User: The target is UPF0260 protein CMQ38_10240 from Gammaproteobacteria: MANEMNKTEAFWKTTALESMSREQWESLCDGCGKCCLHKLEDEDSGEIAYTRVICRYFEESSCRCQVYSERKKRVPDCVVLRPDNLQSLPWMPETCAYRLLYEGKDLPAWHPLLTGDHQAIHEAGNTVTGKVISEEFVHEDGFEEHVVKWVN

The starting binder is a nanobody, numbered sequentially along its chain: QVQLVESGGGLVQAGDSLRLSCAASGRTLSGYITAWFRQAPGKEREFVAAISGRRGYTYYADSVRGRFTISKDNAKNTVNLRMNSLKSEDTAIYYCAARETRLITGFGNPEYYGYWGQGTQVTVSS

This is the structural model for those sequences.
Amino acid sequence: MANEMNKTEAFWKTTALESMSREQWESLCDGCGKCCLHKLEDEDSGEIAYTRVICRYFEESSCRCQVYSERKKRVPDCVVLRPDNLQSLPWMPETCAYRLLYEGKDLPAWHPLLTGDHQAIHEAGNTVTGKVISEEFVHEDGFEEHVVKWVN
Amino acid sequence: QVQLVESGGGLVQAGDSLRLSCAASGRTLSGYITAWFRQAPGKEREFVAAISGRRGYTYYADSVRGRFTISKDNAKNTVNLRMNSLKSEDTAIYYCAARETRLITGFGNPEYYGYWGQGTQVTVSS
């Protein structure tokens, strides 16, 4: 009997993004928190710059959204990633699994689907944990002083 | 400093199209994030669509994606909302809003906008 476990466990290599189950789709998220960061547009070039200022509903200790099931209701500009909108999201981090798979690239070695360990991404230094300040503590015209270069 | 005036509202049938326009005076909209919000009776003001100033990145509420299109015309200093396949739940007062910051996130929070038009009524009958 052929070994089918490796094929099943590696669904991200063989299943088209638009064909994934909800469970498969949701498991692609590594919990990095980068998509919850506030972003600025450069005046001259139009390029997107990330800040360390993060959505008030992001829980840093768990790297999870406190209102995930209601996120669009609570935060109307929150982006819900779908196979049909990945190409139109210029702010997506280079390490985001959704972007990587859309571009035909492999998952990073620390990804929970490869390691079985949700702590590996923290140990690799690829989350926002310890690097952010909640939007609640930043005045609306104070975001520019929080621009960072560590988001890739 | 910037004044916003909406136009194009009216009474239409479900399935119809309508085009709203937001004309700005005082300053150019090229340096602003411009958005449309709407408010139905008894409901909170809700985000509809936004467009960034320089690059023209567009953002839509899920309820209108694929049906509404936001665009800007820098020569006329206007931002437009083309609304296709209108439904009764689209009935609301539509407001144009603008903010000076380069911040392109948080555009769905009405508290982040400092300039507002007076609103234009859109009514969609079944």

All structures and outcomes discussed here are computed by a model and have not been verified by measurement.

What happens in the first trial, with F107D in the binder?

Advisor: Predicted affinity falls. F107, in CDR3, rests against D77 in a target loop, and the aspartate variant has no reliable binding pose. Placing one negative charge beside another is a likely cause. The starting design remains the incumbent, the best so far.

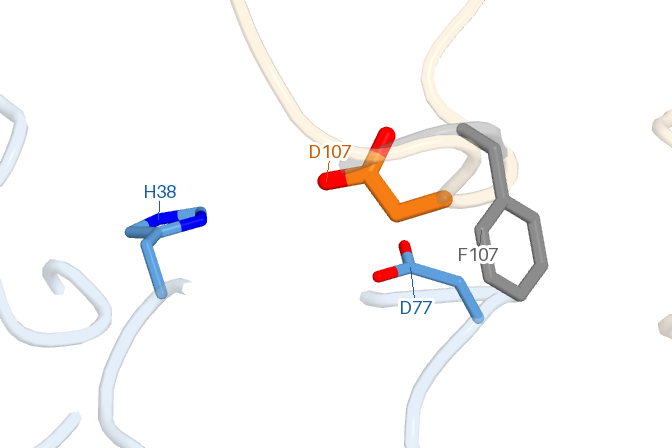
F107D near target H38 and D77, with the variant laid onto the earlier design's pose, the old side chain gray, the new one orange and target residues blue. In every panel, a dashed line is a polar contact in that particular model; the text counts only contacts that most of the models share.

User: What about Y57F together with Y112E?

Advisor: The pair is predicted to diminish binding and is dropped. Y57 in CDR2 lies against target P90, while Y112 in CDR3 grazes target E135 and E140. The model cannot place the variant with confidence. A glutamate near those acids could be repelled, but the lost hydroxyl at 57 may also matter.

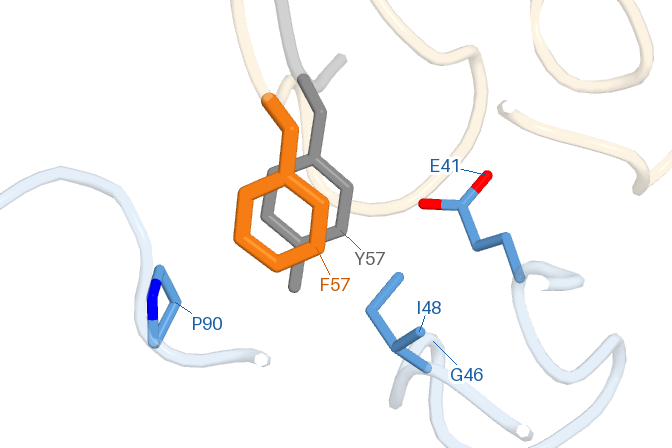
Y57F with target E41, G46, I48 and P90.

User: And R55T with F107D?

Advisor: Predicted affinity decreases, so the incumbent stays. R55 in CDR2 contacts target E41 and G46 and hydrogen-bonds to E41 and the backbone of S45. No dependable pose emerges for the variant. F107D already has that effect alone, so this says little about threonine at 55.

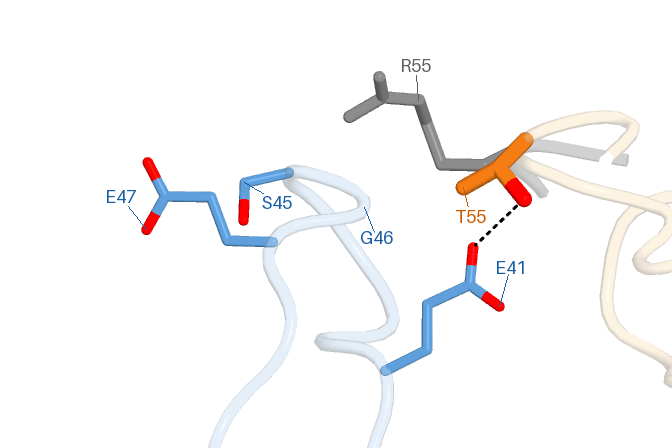
R55T with target E41, S45, G46 and E47.

User: How does G108L fare?

Advisor: It is predicted to diminish binding and is not kept. G108 in CDR3 only brushes target P76 and D77, and with leucine the complex has no convincing arrangement. There may be too little room for a large side chain, or the loop may rely on glycine's flexibility.

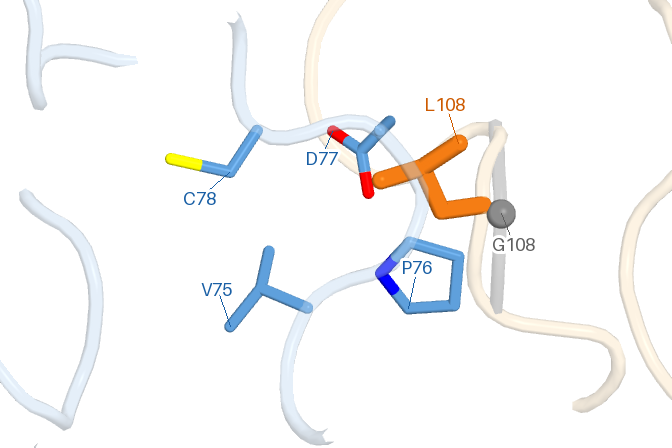
G108L laid onto the earlier design's pose, with target V75, P76, D77 and C78.

User: What do R55M and T101S do together?

Advisor: Predicted affinity is about unchanged, and the incumbent stands. M55 keeps the backbone hydrogen bond to target E41 and the packing against E41 and G46, but loses the bond to S45. In CDR3, S101 gives up threonine's faint touch on target E140, while binder R102 gains a salt bridge with target E43. Arginine at 55 seems replaceable here, although gains and losses could be cancelling.

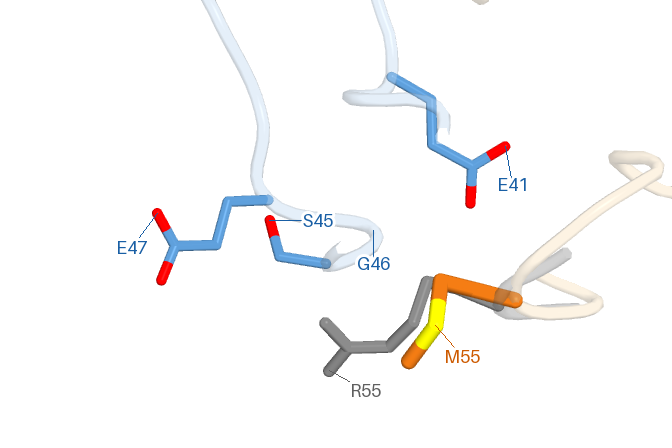
R55M with target E41, S45, G46 and E47.

User: What does F107H do?

Advisor: Predicted affinity rises, making this the new incumbent. H107 lies against target D77 as phenylalanine did and adds a hydrogen bond to it through its own backbone. In CDR2, the backbone of R54 now bonds to target E41, and Y57 bonds to the backbone of target G46. Histidine keeps a flat ring but is more polar, which plausibly suits an acidic neighbor.

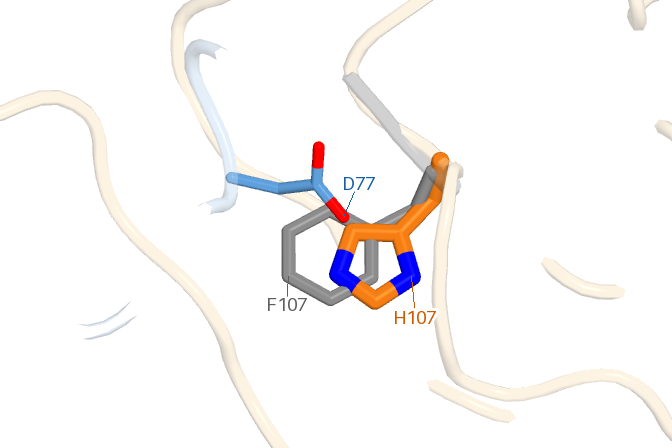
F107H with target D77.

User: On that incumbent, what about G53N and Y57N?

Advisor: Predicted affinity falls sharply, and both are discarded. G53 in CDR2 barely reaches target E41, while Y57 now packs against target E41 and I48 besides bonding to G46. The variant cannot be positioned reliably. Asparagine might crowd position 53 or be too short at 57, and this trial cannot separate the two.

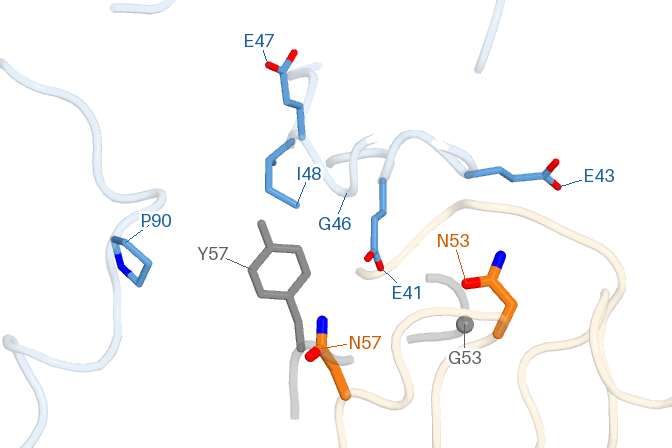
Y57N and G53N with target E41, E43, G46, E47, I48 and P90.

User: And Y57L with G106Q?

Advisor: They are predicted to diminish binding greatly, leaving the incumbent in place. Leucine cannot make the side-chain hydrogen bond that Y57 offers target G46. G106 in CDR3 bonds to target D77 through its backbone, an arrangement a glutamine might disturb. With no trustworthy pose for the variant, either substitution could be responsible.

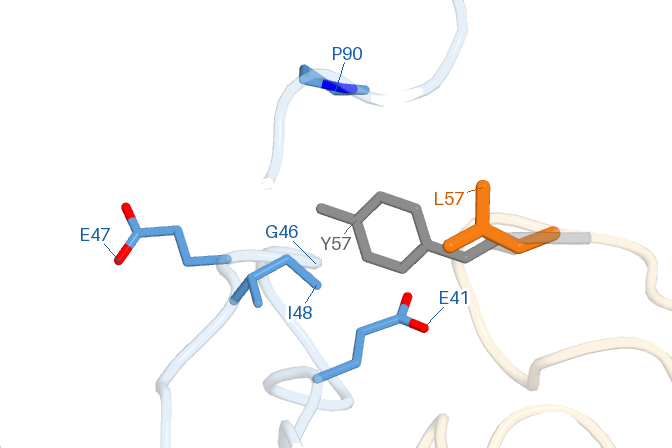
Y57L with target E41, G46, E47, I48 and P90.

User: How about Y57R with R99Y?

Advisor: Predicted affinity increases greatly, and both substitutions join H107 in a new incumbent. R57 gives up tyrosine's contacts with target I48 and G46 but stays against E41 and forms a salt bridge with it. In CDR3, Y99 keeps arginine's hydrogen bond to the backbone of target E140 and also packs against that residue.

Neighboring binder residues adjust. Y112 settles against target E140 and F143, R55 bonds to the backbone of target D44, and the backbones of R54 and R55 release target E41. Charge pairing at 57 and aromatic packing at 99 are both plausible contributors, but neither is tested alone.

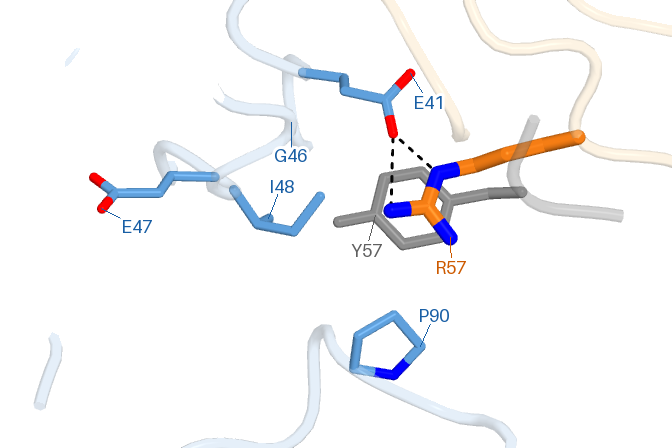
Y57R with target E41, G46, E47, I48 and P90.

User: What happens with S52F and H107K?

Advisor: A large fall in predicted affinity leaves the incumbent unchanged. S52 in CDR2 sits at the fringe of target E41, and H107 rests on target D77, without its backbone hydrogen bond in this incumbent. The variant has no clear binding pose, so the contacts cannot show whether the bulky phenylalanine or the flexible lysine is to blame.

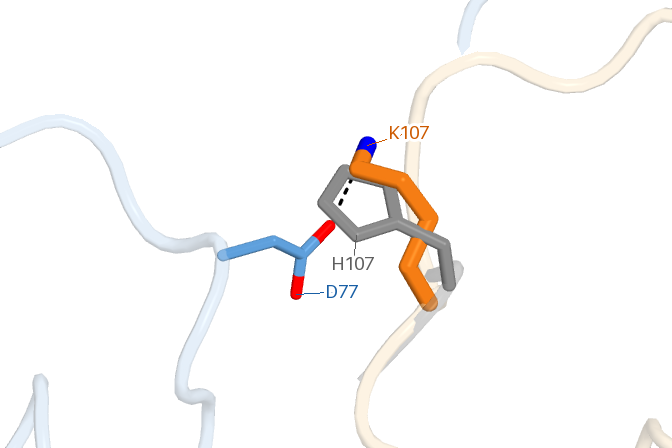
H107K with target D77.

User: And I33Y with S52F?

Advisor: Predicted affinity decreases steeply, and neither is retained. Position 33 in CDR1 makes no lasting target contact with either side chain. F52 packs against target E41, but binder R55 loses its packing there, R54 comes off target E43, and Y99 loses its bond to target E140. The added bulk may displace neighbors that matter more than the new contact.

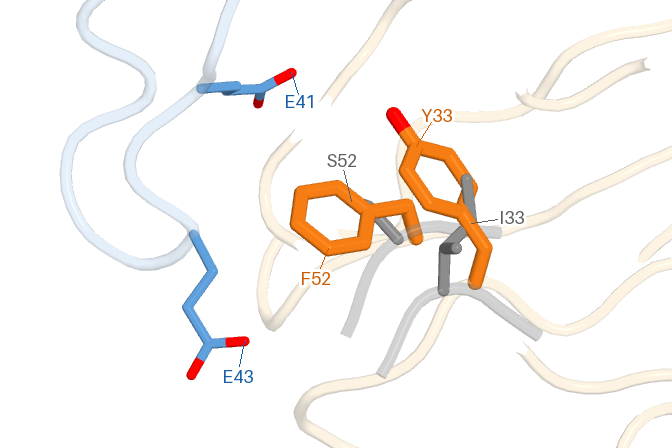
S52F and I33Y with target E41 and E43.

User: What about S52F with G108A?

Advisor: This combination is predicted to diminish binding severely and is set aside. F52, like serine, only skims target E41. In this incumbent the backbone of G108 bonds to target D77, and alanine trades that bond for packing against P76 and D77. Binder R55 shifts its packing from target E41 to E43, framework F47 leaves target P76, and Y112 leaves target E140. The disturbance thus extends well beyond the substituted residues.

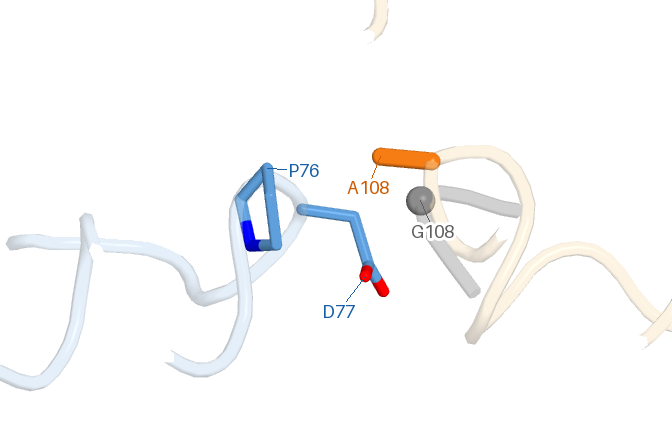
G108A with target P76 and D77.

User: How do Y99S and G108A fare together?

Advisor: Predicted affinity falls a long way, so the incumbent holds. S99 hardly reaches target E140, losing tyrosine's hydrogen bond and packing. A108 again sits against target P76 and D77, with binder F47 losing P76. Binder R102 also loses its packing on target L40 and a bond to the backbone of E41. Serine looks too short for position 99, though alanine may share the cost.

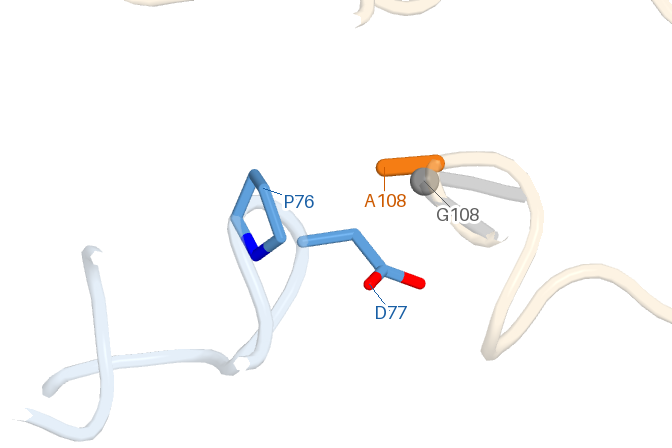
G108A with target P76 and D77.

User: What does S52F do alone?

Advisor: Predicted affinity decreases, though less than in the pairs containing it, and serine stays. F52 finds no stable target contact. Binder Y59 gains packing on target D77, but R57 loses its packing against target E41. A small residue at 52 probably leaves room for the CDR2 arginines to sit against the target.

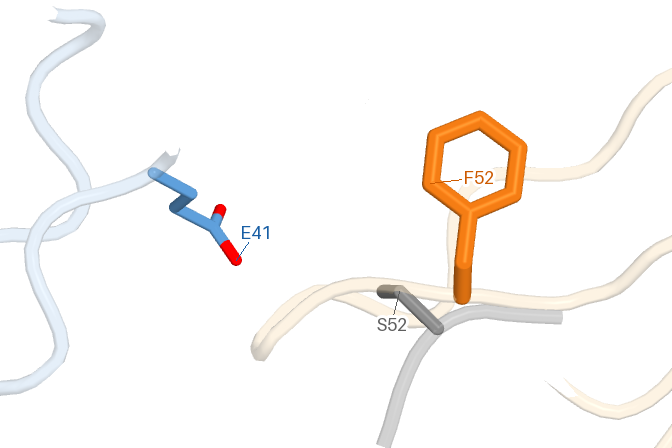
S52F with target E41.

User: And I104V?

Advisor: It is predicted to diminish binding, so isoleucine is retained. I104 in CDR3 forms a backbone-to-backbone hydrogen bond with K39 in a target strand and packs against K39, E41 and I48. Valine keeps all of these, so the contacts do not explain the decrease. Being one carbon smaller, it may fill the space less snugly.

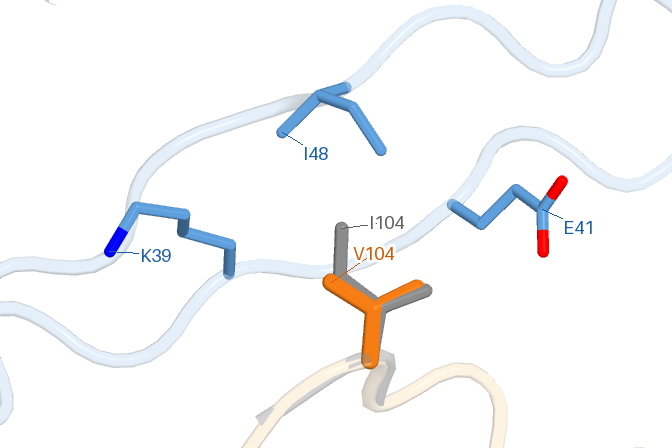
I104V with target K39, E41 and I48.

User: What about H107K by itself?

Advisor: Predicted affinity falls sharply, and the incumbent keeps histidine. K107 still packs against target D77 and even adds a salt bridge and a backbone hydrogen bond to it. Elsewhere, binder R102 loses a bond to the backbone of target E41. The local contacts do not account for so large a fall. Histidine's compact ring may support the CDR3 conformation better than a long, flexible chain does.

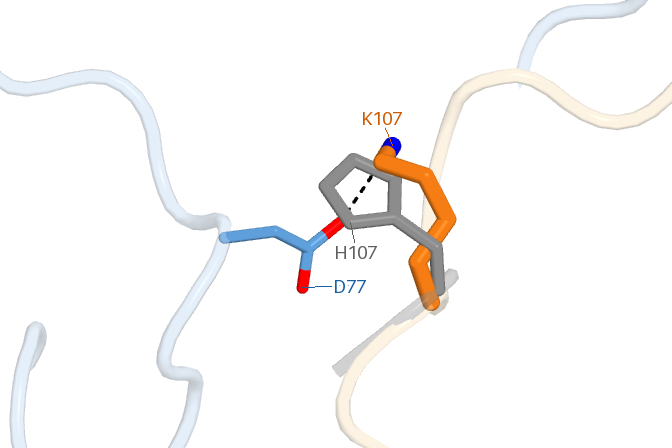
H107K with target D77.

User: What comes of S30I with G108A?

Advisor: Predicted affinity holds roughly steady, and the incumbent is not replaced. Position 30 in CDR1 has no persistent target contact before or after. A108 again swaps glycine's hydrogen bond for packing on target P76 and D77, while the backbone of binder H107 picks up a bond to D77. Alanine is therefore tolerated in this pairing, although S30I could be masking a cost.

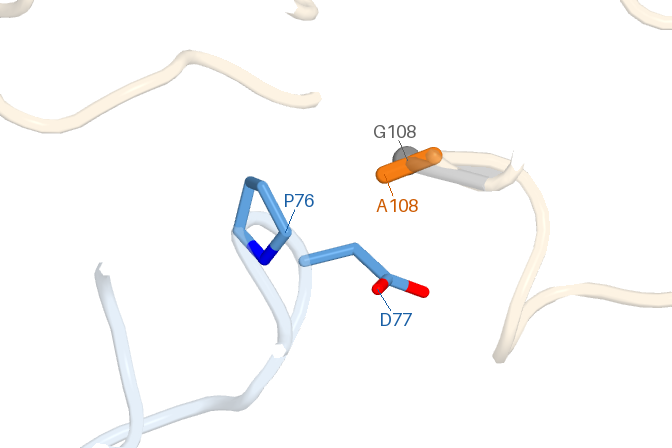
G108A with target P76 and D77.

User: And S30I with H107K?

Advisor: Predicted affinity decreases, so neither is adopted. I30 stays clear of the target, K107 again packs, hydrogen-bonds and forms a salt bridge with target D77, and binder E111 gains a salt bridge with target R56. The decrease is milder than with H107K alone, so S30I may compensate indirectly, but the contacts do not establish how.

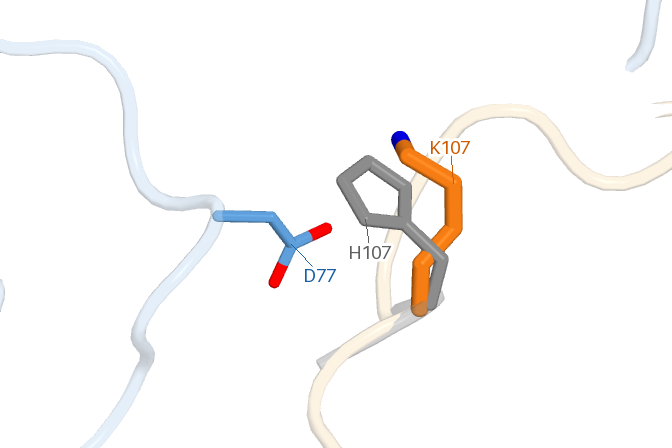
H107K with target D77.

User: Which design is best overall?

Advisor: It is the incumbent carrying F107H, Y57R and R99Y. Its predicted affinity is far higher than that of the starting design, and its modelled interface is moderately confident.

Its sequence is: QVQLVESGGGLVQAGDSLRLSCAASGRTLSGYITAWFRQAPGKEREFVAAISGRRGRTYYADSVRGRFTISKDNAKNTVNLRMNSLKSEDTAIYYCAAYETRLITGHGNPEYYGYWGQGTQVTVSS

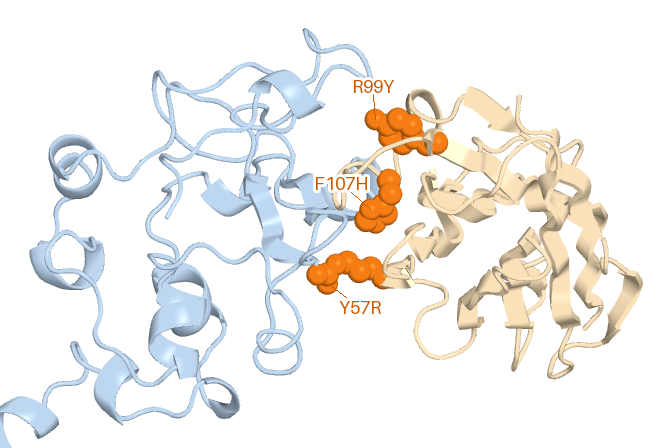
The whole final complex, with the target pale blue, the binder pale orange and the side chains that differ from the start as orange spheres.

User: What does this target want from a binder?

Advisor: The predictions favor a CDR3 that runs along the target's K39 to E41 strand. Binder R102 and I104 pair with its backbone, L103 packs against target H38, L40 and F143, and T105 hydrogen-bonds to target H38 and K39. Of these, only 104 is varied, and isoleucine is preferred to valine.

Positive side chains suit the acidic surface around that strand. Binder R55 and R57 form salt bridges with target E41, R54 with E43, and R102 with E144. Tyrosines at binder 99 and 112 cover target E140, with Y112 also reaching F143, although the predicted benefit of Y99 cannot be separated from that of R57. From the framework, F47 rests on target P76 and D62 pairs with target K72.

At target D77, the predictions favor histidine at binder 107, flanked by glycines whose backbones bond to the aspartate. They argue against aspartate or lysine at 107, leucine at 108, and bulk at 52, where phenylalanine lowers predicted affinity in every trial containing it. Charge complementarity alone is an unreliable guide, since lysine at 107 gains a salt bridge and is still predicted to diminish binding.